# Side-chain changes in a nanobody against a halobacterial UBC core domain

The target was a UBC core domain-containing protein from Halobacteria.

Target sequence: MDEELSKTKMQKQVGDLESSPLPNQYGWELEEDGLNLFVTLPCPKDGTAYELKVNFDNFPQQAPSYQFTEKWPNCPNINEDKGICIDGTRECYTAFNHDERREDWDPDRFNLTTTLQKIYHLMRK

Starting nanobody, numbered sequentially: EVQLQASGGGLVQAGGSLRLSCAASRSDFSMYVSGWYRQAPGKQRELVASITDEGSTKYPDSVKGRFAISRDNAENTVYLQMNSLKPEDTAVYYCNTIDSDYRLFWGQGTQVTVSS

In silico complex, binder last:
């Protein structure tokens, strides 16, 4: 996969996210470094900052990977041992021998904006 | 497929008011977080208001106190009340929404022109 193509596609995703109502509404802070996007997410329950790393290696051929960089929130479907396995995350299509699920990845259906909102919604629970 | 219909634009004199509407095409659609944006010629699109399903709102300083976003869940409609309009508010206004399944939908734009 051409790293420059992945970077260009990543930048489109980040631009779409910045155009959405989510970062302004919820106080998300974004920082790009190569093929990584670091998102600071204030916990909706108590304001504690969590840093989420989104990795775009081989994107859009594969889904981005979503992992907290140090501490992990205590919430459903977010597990340090298994990662974040939901629609739109790499972990959902490659973990536990899910080879048949690789074809379920669809970059036109699943994107950075909607996947981050799903993760953030889980953090509210 | 759900379509968002933005309407209510038009020509208004400075100091005037307009109310924009953004309605979903289906009654079984759920608006989770919605936004109003504007784009003037040659400029990037900018957010001017956002609202959550719980009613929490946010505005940039450029419109705070003049614009008010509101929602009607029964009609699946989000409104933008624009008061004390200035010529620099002239733009195409767009709405978007994220539904309960976290899908992002955009409406077509509606032109707002504020004459001096």
């Amino acid at each position: 996969m051409d790293e420059e193509l992945s970077k260009t596609k990543m930048q489109k995703q980040v631009g779409d996210l910045e155009s959405s109502p989510l970062p302004n509404q919820y106080g998300w802070e974004l920082e790009e470094d190569g093929l990584n996007l670091f998102v600071t997410l204030p916990c909706p329950k108590d304001g504690t900052a969590y840093e989420l790393k989104v990795n775009f290696d081989n994107f859009p051929q594969q889904a981005p990977s979503y992992q907290f960089t140090e501490k992990w929130p205590n919430c459903p479907n977010i597990n340090e041992d298994k990662g974040i396995c939901i629609d739109g995350t790499r972990e959902c299509y490659t973990a536990f021998n899910h080879d048949e699920r690789r074809e379920d990845w669809d970059p036109d259906r699943f994107n950075l904006t909607t996947t981050l909102q799903k993760i953030y919604h889980l953090m509210r629970k | 497929e759900v379509q968002l219909q933005a309407s209510g634009g038009g020509l208004v004199q400075a100091g005037g008011s307009l109310r924009l509407s953004c309605a979903a095409s289906r009654s079984d659609f759920s608006m989770y977080v919605s936004g109003w944006y504007r784009q003037a010629p040659g400029k990037q699109r900018e957010l001017v208001a956002s609202i959550t399903d719980e009613g929490s709102t946010k505005y940039p300083d450029s419109v705070k106190g003049r614009f008010a976003i509101s929602r009607d869940n029964a009609e699946n409609t989000v409104y933008l009340q624009m008061n004390s309009l200035k010529p620099e508010d002239t733009a195409v206004y767009y709405c978007n929404t994220i539904d309960s399944d976290y899908r992002l939908f955009w409406g077509q734009g509606t032109q707002v022109t504020v004459s001096s």

All structures and binding effects were computed predictions rather than measurements.

## 1. p.Tyr32Gln, p.Thr52Ser and p.Tyr102Ala

In the starting binder, the first template, Tyr32 (CDR1) hydrogen-bonded to target Gln117, Thr52 (CDR2) touched target Gln25 and Tyr26, and Tyr102 (CDR3) lay against target Thr114, Gln117 and Lys118. The design with all three changes was predicted to outbind the template and replaced it.

Ala102 settled against target Thr113 and Thr114, Gln32 only grazed Gln117, and Ser52 retained Gln25. Binder Asp53 gained a salt bridge to target Arg124. Smaller side chains may have eased the fit, but no single change could be credited.

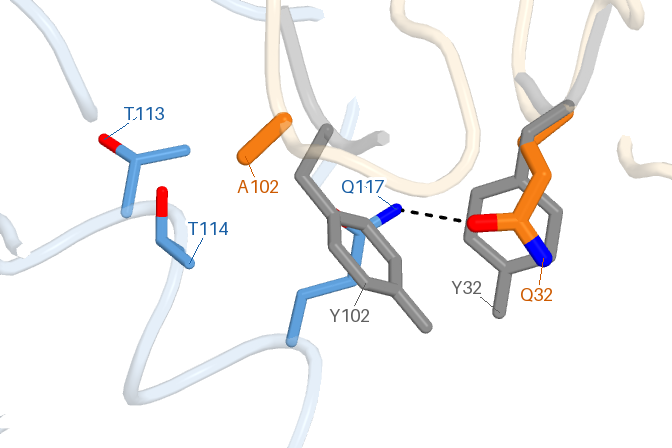
Changes p.Tyr102Ala and p.Tyr32Gln beside target Thr113, Thr114 and Gln117, with old side chains gray, new ones orange and target residues blue. Only one of the repeated predictions is pictured each time, with dashes for its possible hydrogen bonds; only those that persist from model to model count as bonds in the text.

## 2. p.Glu54Tyr

Binder Glu54, in CDR2, formed a salt bridge with target Arg124. Tyrosine here strongly disfavored predicted binding. No reliable bound arrangement emerged, plausibly because a neutral ring could not replace the charge pairing.

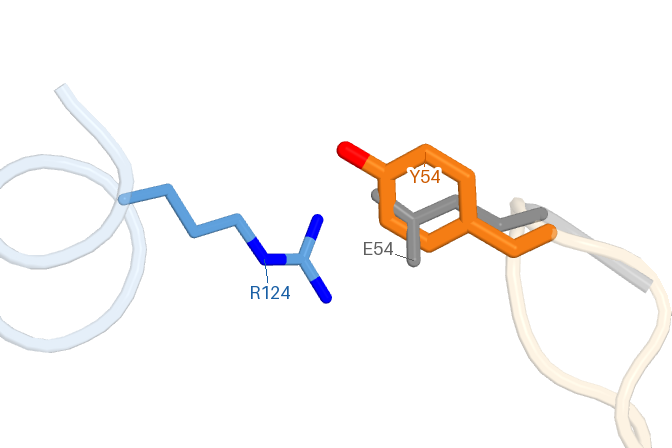
Change p.Glu54Tyr beside target Arg124.

## 3. p.Lys58Ser

Binder Lys58, in CDR2, rested against target Gln25. The change to serine weakened predicted affinity. The binder adopted a different pose, with Ser58 touching target Pro21 and hydrogen-bonding to Gln25. These contacts apparently did not make up for the long, charged lysine.

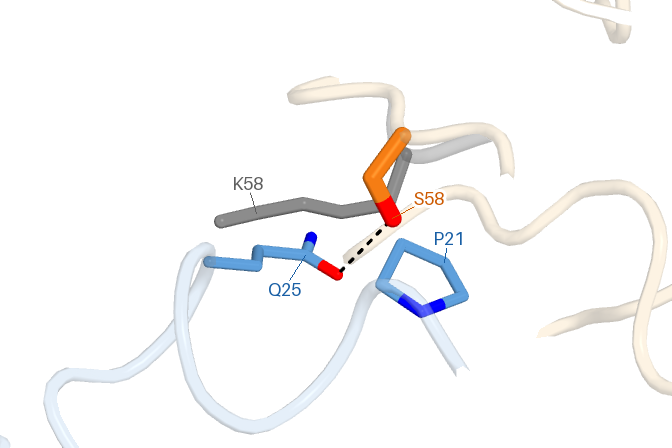
Change p.Lys58Ser near target Pro21 and Gln25, with the old binder superposed on the new pose.

## 4. p.Lys58Leu

The same lysine, lying against target Gln25, was replaced with leucine. Owing to this change, the modelled complex weakened greatly. The binder could not be placed with confidence, suggesting that a branched hydrocarbon was a poor substitute for lysine's flexible chain and charged tip.

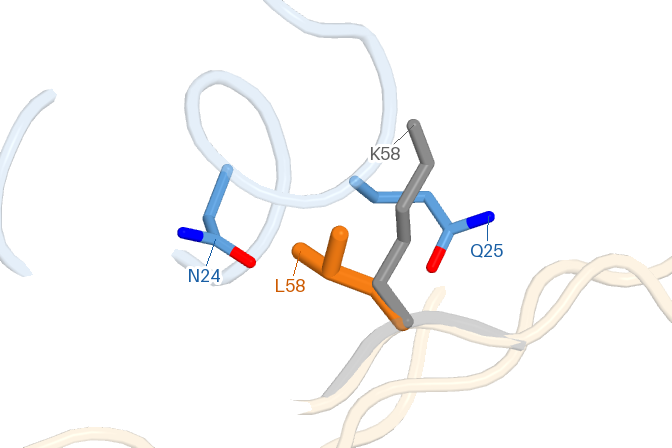
Change p.Lys58Leu near target Asn24 and Gln25, with the variant superposed on the earlier pose.

## 5. p.Gln32Pro, p.Ser100Asp and p.Ala102Tyr

Binder Gln32 and Ser100 (CDR3) both grazed target Gln117, while Ala102 contacted target Thr113 and Thr114. With these changes, affinity was expected to fall steeply. No dependable complex was obtained. A constrained backbone, an added charge or renewed bulk at position 102 could each have contributed.

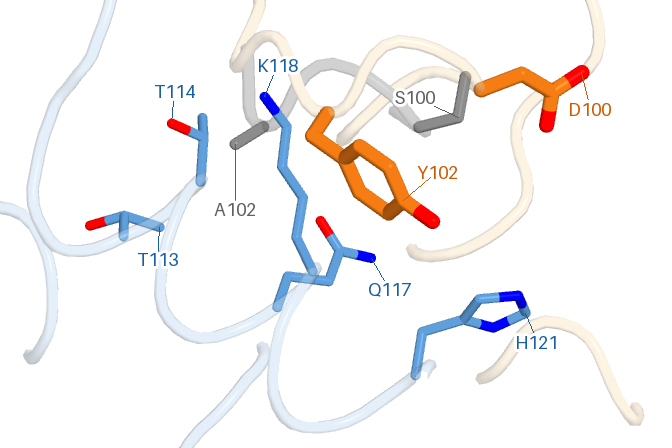
Changes p.Ala102Tyr and p.Ser100Asp beside target Thr113, Thr114, Gln117, Lys118 and His121.

## 6. p.Ser50Thr

Binder Ser50, in CDR2, touched and hydrogen-bonded to target Gln25. With threonine, predicted binding moved upward, and this design became the template. Thr50 preserved the hydrogen bond and also reached target Pro21. Its extra methyl group probably improved local packing without sacrificing the hydroxyl.

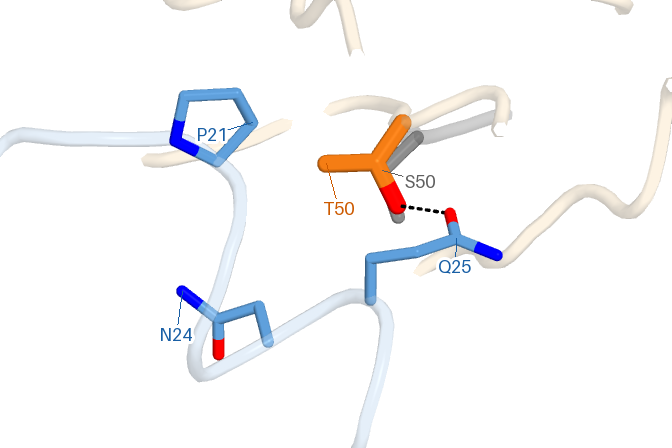
Change p.Ser50Thr beside target Pro21, Asn24 and Gln25.

## 7. p.Ser100Trp

Binder Ser100 had no persistent target contact in this template. The binder with tryptophan was predicted to outbind the template by a wide margin and was carried forward.

Trp100 only brushed target Gln117, His121 and Arg124, too lightly to explain the gain. Elsewhere, binder Gln32 gained a hydrogen bond to target Gln117 and binder Ser52 reached target Tyr26, although Thr50 lost its Pro21 contact. The large indole may have acted partly by repositioning the loops.

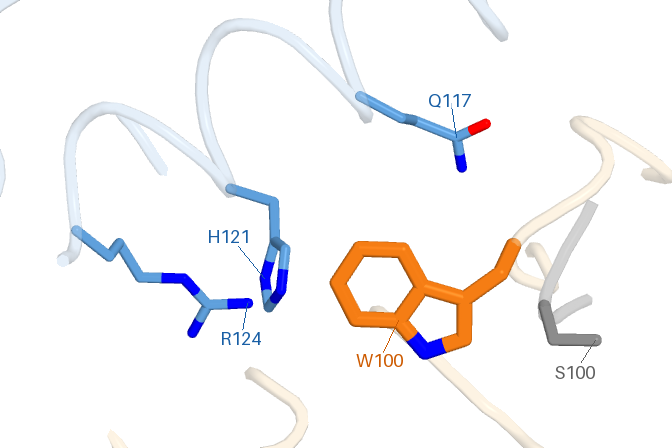
Change p.Ser100Trp beside target Gln117, His121 and Arg124.

## 8. p.Asn96Asp

Binder Asn96, in CDR3, lay against target Pro21. Aspartate at this position disfavored predicted binding. The contact survived, so the likely cost was placing a negative charge beside a nonpolar ring.

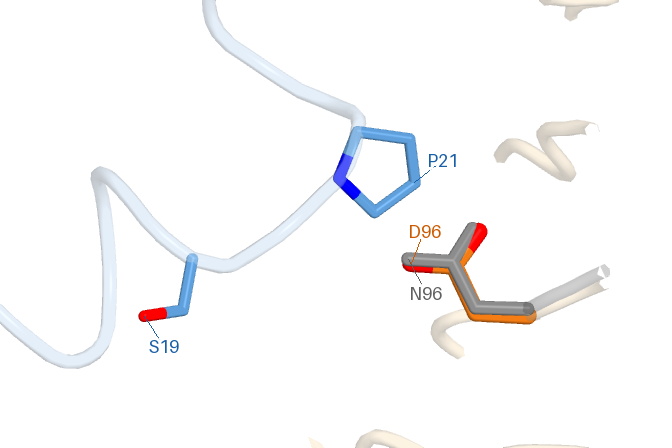
Change p.Asn96Asp beside target Ser19 and Pro21.

## 9. p.Ala102Pro

Binder Ala102 touched target Thr113 and Thr114, and its backbone hydrogen-bonded to target Gln117. Proline sharply weakened predicted affinity. Pro102 touched Thr114 and Gln117 but lost both Thr113 and the hydrogen bond. Proline restricts the backbone and lacks an amide hydrogen, either of which could have broken that bond.

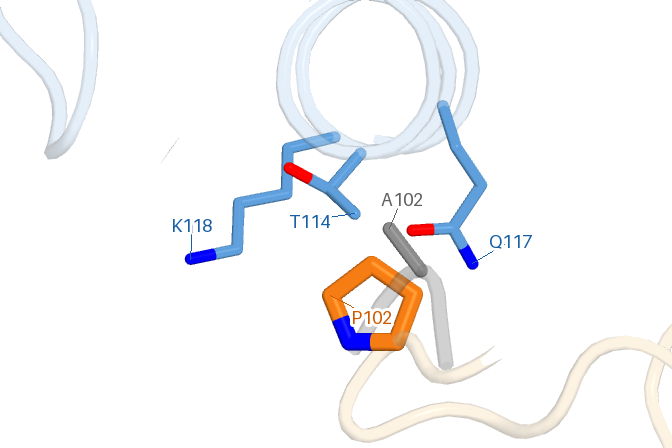
Change p.Ala102Pro near target Thr114, Gln117 and Lys118, with the old binder superposed on the new pose.

## 10. p.Arg103Asn

Binder Arg103, in CDR3, made no lasting contact with the target. After the change to asparagine, the modelled complex stayed about as strong as before, and the template was retained. Asn103 was equally unengaged, which probably explained the tolerance.

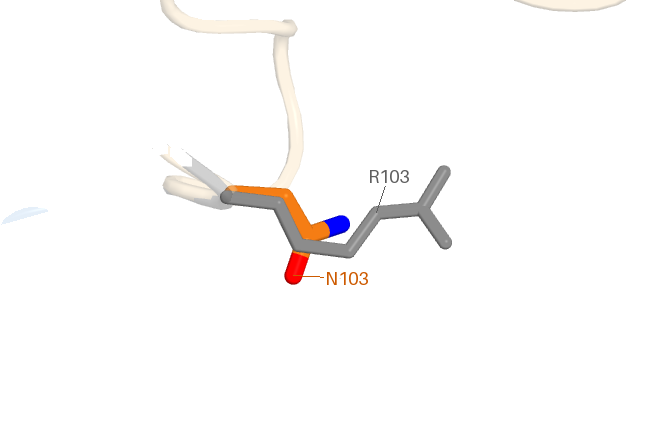
Change p.Arg103Asn, with no target residue close enough to be drawn.

## 11. p.Gly35Ala, p.Ile51Val and p.Ser52Asp

Binder Gly35 (CDR1) grazed target Pro21, the backbone of Ile51 (CDR2) hydrogen-bonded to target Gln25, and Ser52 touched target Gln25 and Tyr26. With all three changes, affinity was expected to rise, and this design became the template.

Ala35 now pressed against Pro21, Val51 lost the hydrogen bond, and Asp52 kept both contacts. Binder Trp100 also settled against target Tyr120 and Arg124. Closer packing plausibly helped, although the individual contributions were not separated.

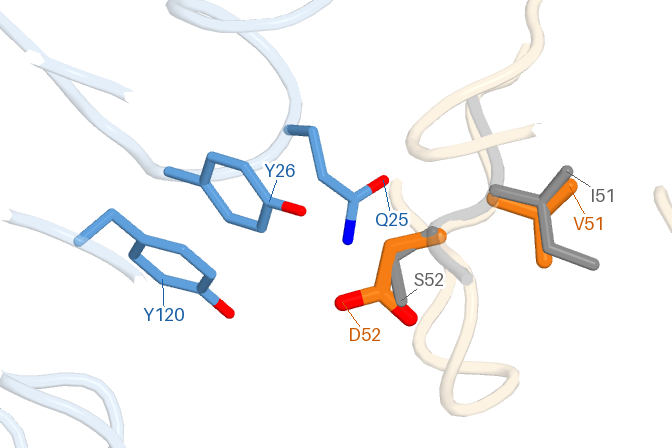
Changes p.Ser52Asp and p.Ile51Val beside target Gln25, Tyr26 and Tyr120.

## 12. p.Thr50Ser, p.Trp100Tyr and p.Ala102Tyr

Binder Thr50 hydrogen-bonded to target Gln25, Trp100 rested on target Tyr120 and Arg124, and Ala102 engaged target Thr113, Thr114 and Gln117. Predicted binding moved steeply downward with these changes.

Ser50 kept its hydrogen bond, but Tyr100 held no stable contact. Tyr102 reached target Lys118 while losing Thr113 and the backbone bond to Gln117. Too little reach at position 100 and too much bulk at 102 were both plausible causes.

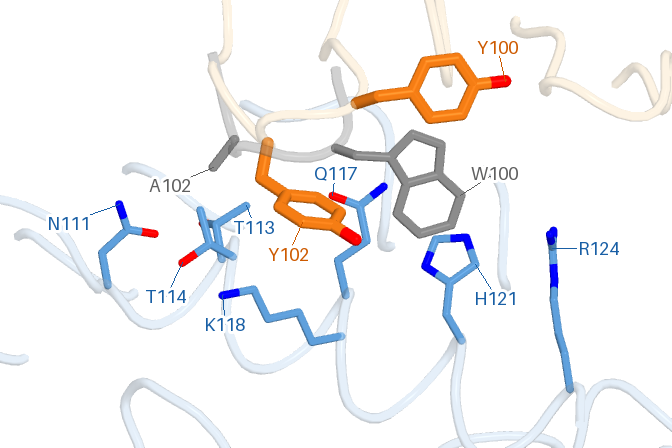
Changes p.Ala102Tyr and p.Trp100Tyr beside target residues including Thr114, Gln117, Lys118 and Arg124.

## 13. p.Ala102Arg

Binder Ala102, seated against target Thr113 and Thr114 and bonded to Gln117, was changed to arginine. This design was predicted to fall far short of the template. Arg102 hydrogen-bonded to the backbone of target Arg109 but lost Thr113 and Gln117, and binder Trp100 left target Tyr120. Accommodating the long side chain probably displaced CDR3.

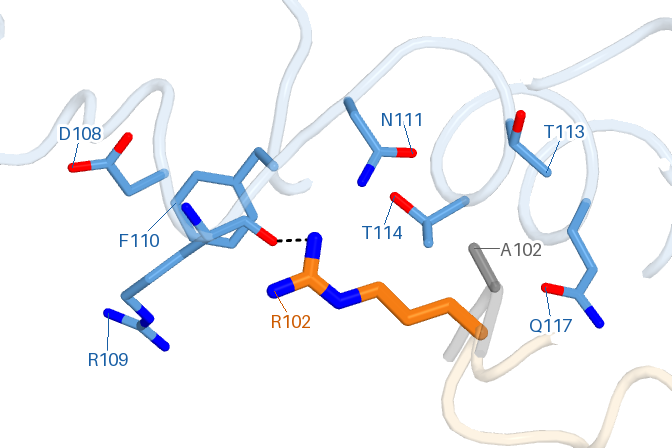
Change p.Ala102Arg beside target residues including Arg109, Thr113, Thr114 and Gln117.

## 14. p.Lys58Tyr

Binder Lys58 still lay against target Gln25. Tyrosine here disfavored predicted binding. Tyr58 contacted target Asn24 instead, suggesting that the rigid, neutral ring could not reproduce lysine's fit.

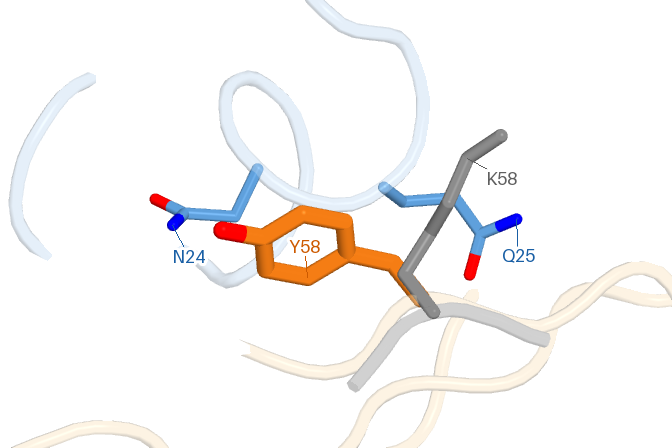
Change p.Lys58Tyr beside target Asn24 and Gln25.

## 15. p.Glu54Arg, p.Ala102Thr and p.Leu104Ile

Binder Glu54 paired with target Arg124, Ala102 engaged target Thr113, Thr114 and Gln117, and Leu104 (CDR3) touched target Ser20. Together, the changes greatly weakened predicted affinity.

Arg54 brought a positive charge close to Arg124, Thr102 touched target Thr114 and Lys118 without the backbone bond, and Ile104 shifted to Thr113. Charge repulsion and a disturbed CDR3 may both have contributed.

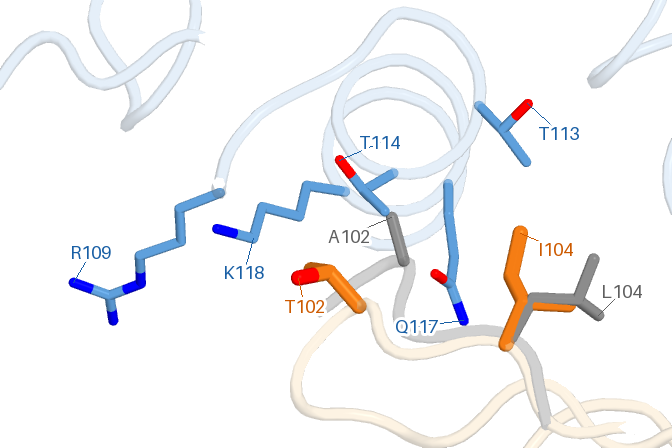
Changes p.Ala102Thr and p.Leu104Ile near target Arg109, Thr113, Thr114, Gln117 and Lys118, with the old binder superposed on the new pose.

## What the predictions favored

Design 11 was the best overall, with predicted binding far better than that of the starting nanobody. It carried p.Tyr32Gln, p.Gly35Ala, p.Ser50Thr, p.Ile51Val, p.Thr52Asp, p.Ser100Trp and p.Tyr102Ala.

Final sequence: EVQLQASGGGLVQAGGSLRLSCAASRSDFSMQVSAWYRQAPGKQRELVATVDDEGSTKYPDSVKGRFAISRDNAENTVYLQMNSLKPEDTAVYYCNTIDWDARLFWGQGTQVTVSS

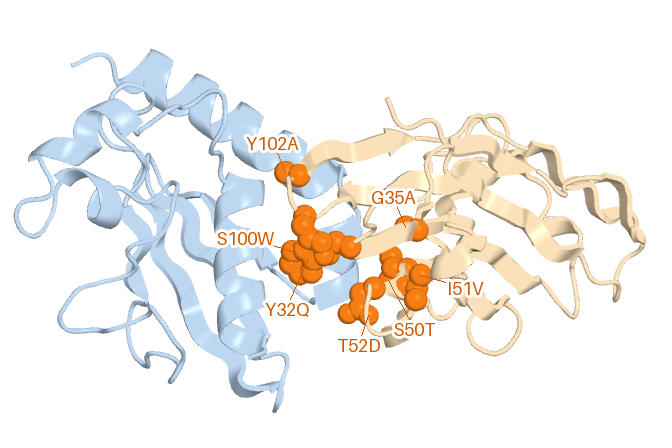
The final complex, with the target pale blue, the binder pale orange and side chains differing from the start as orange spheres.

Around target Pro21 and Leu22, the predictions favored uncharged packing from binder Val33, Ala35, Asn96 and Ile98. Target Gln25 was best served by the hydroxyl-bearing binder Thr50 and by Lys58, which surpassed all three replacements for reasons its contacts did not fully explain. Binder Gln32 linked target Tyr26 and Gln117 through hydrogen bonds.

Along the target helix from Thr113 to Arg124, the predictions favored acidic side chains at binder positions 53 and 54 opposite Arg124, a large aromatic Trp100 against Tyr120 and Arg124, and a small Ala102 whose backbone could bond to Gln117. They disfavored proline or bulk at binder position 102, a negative charge at 96, replacement of Lys58 and loss of the acid at 54.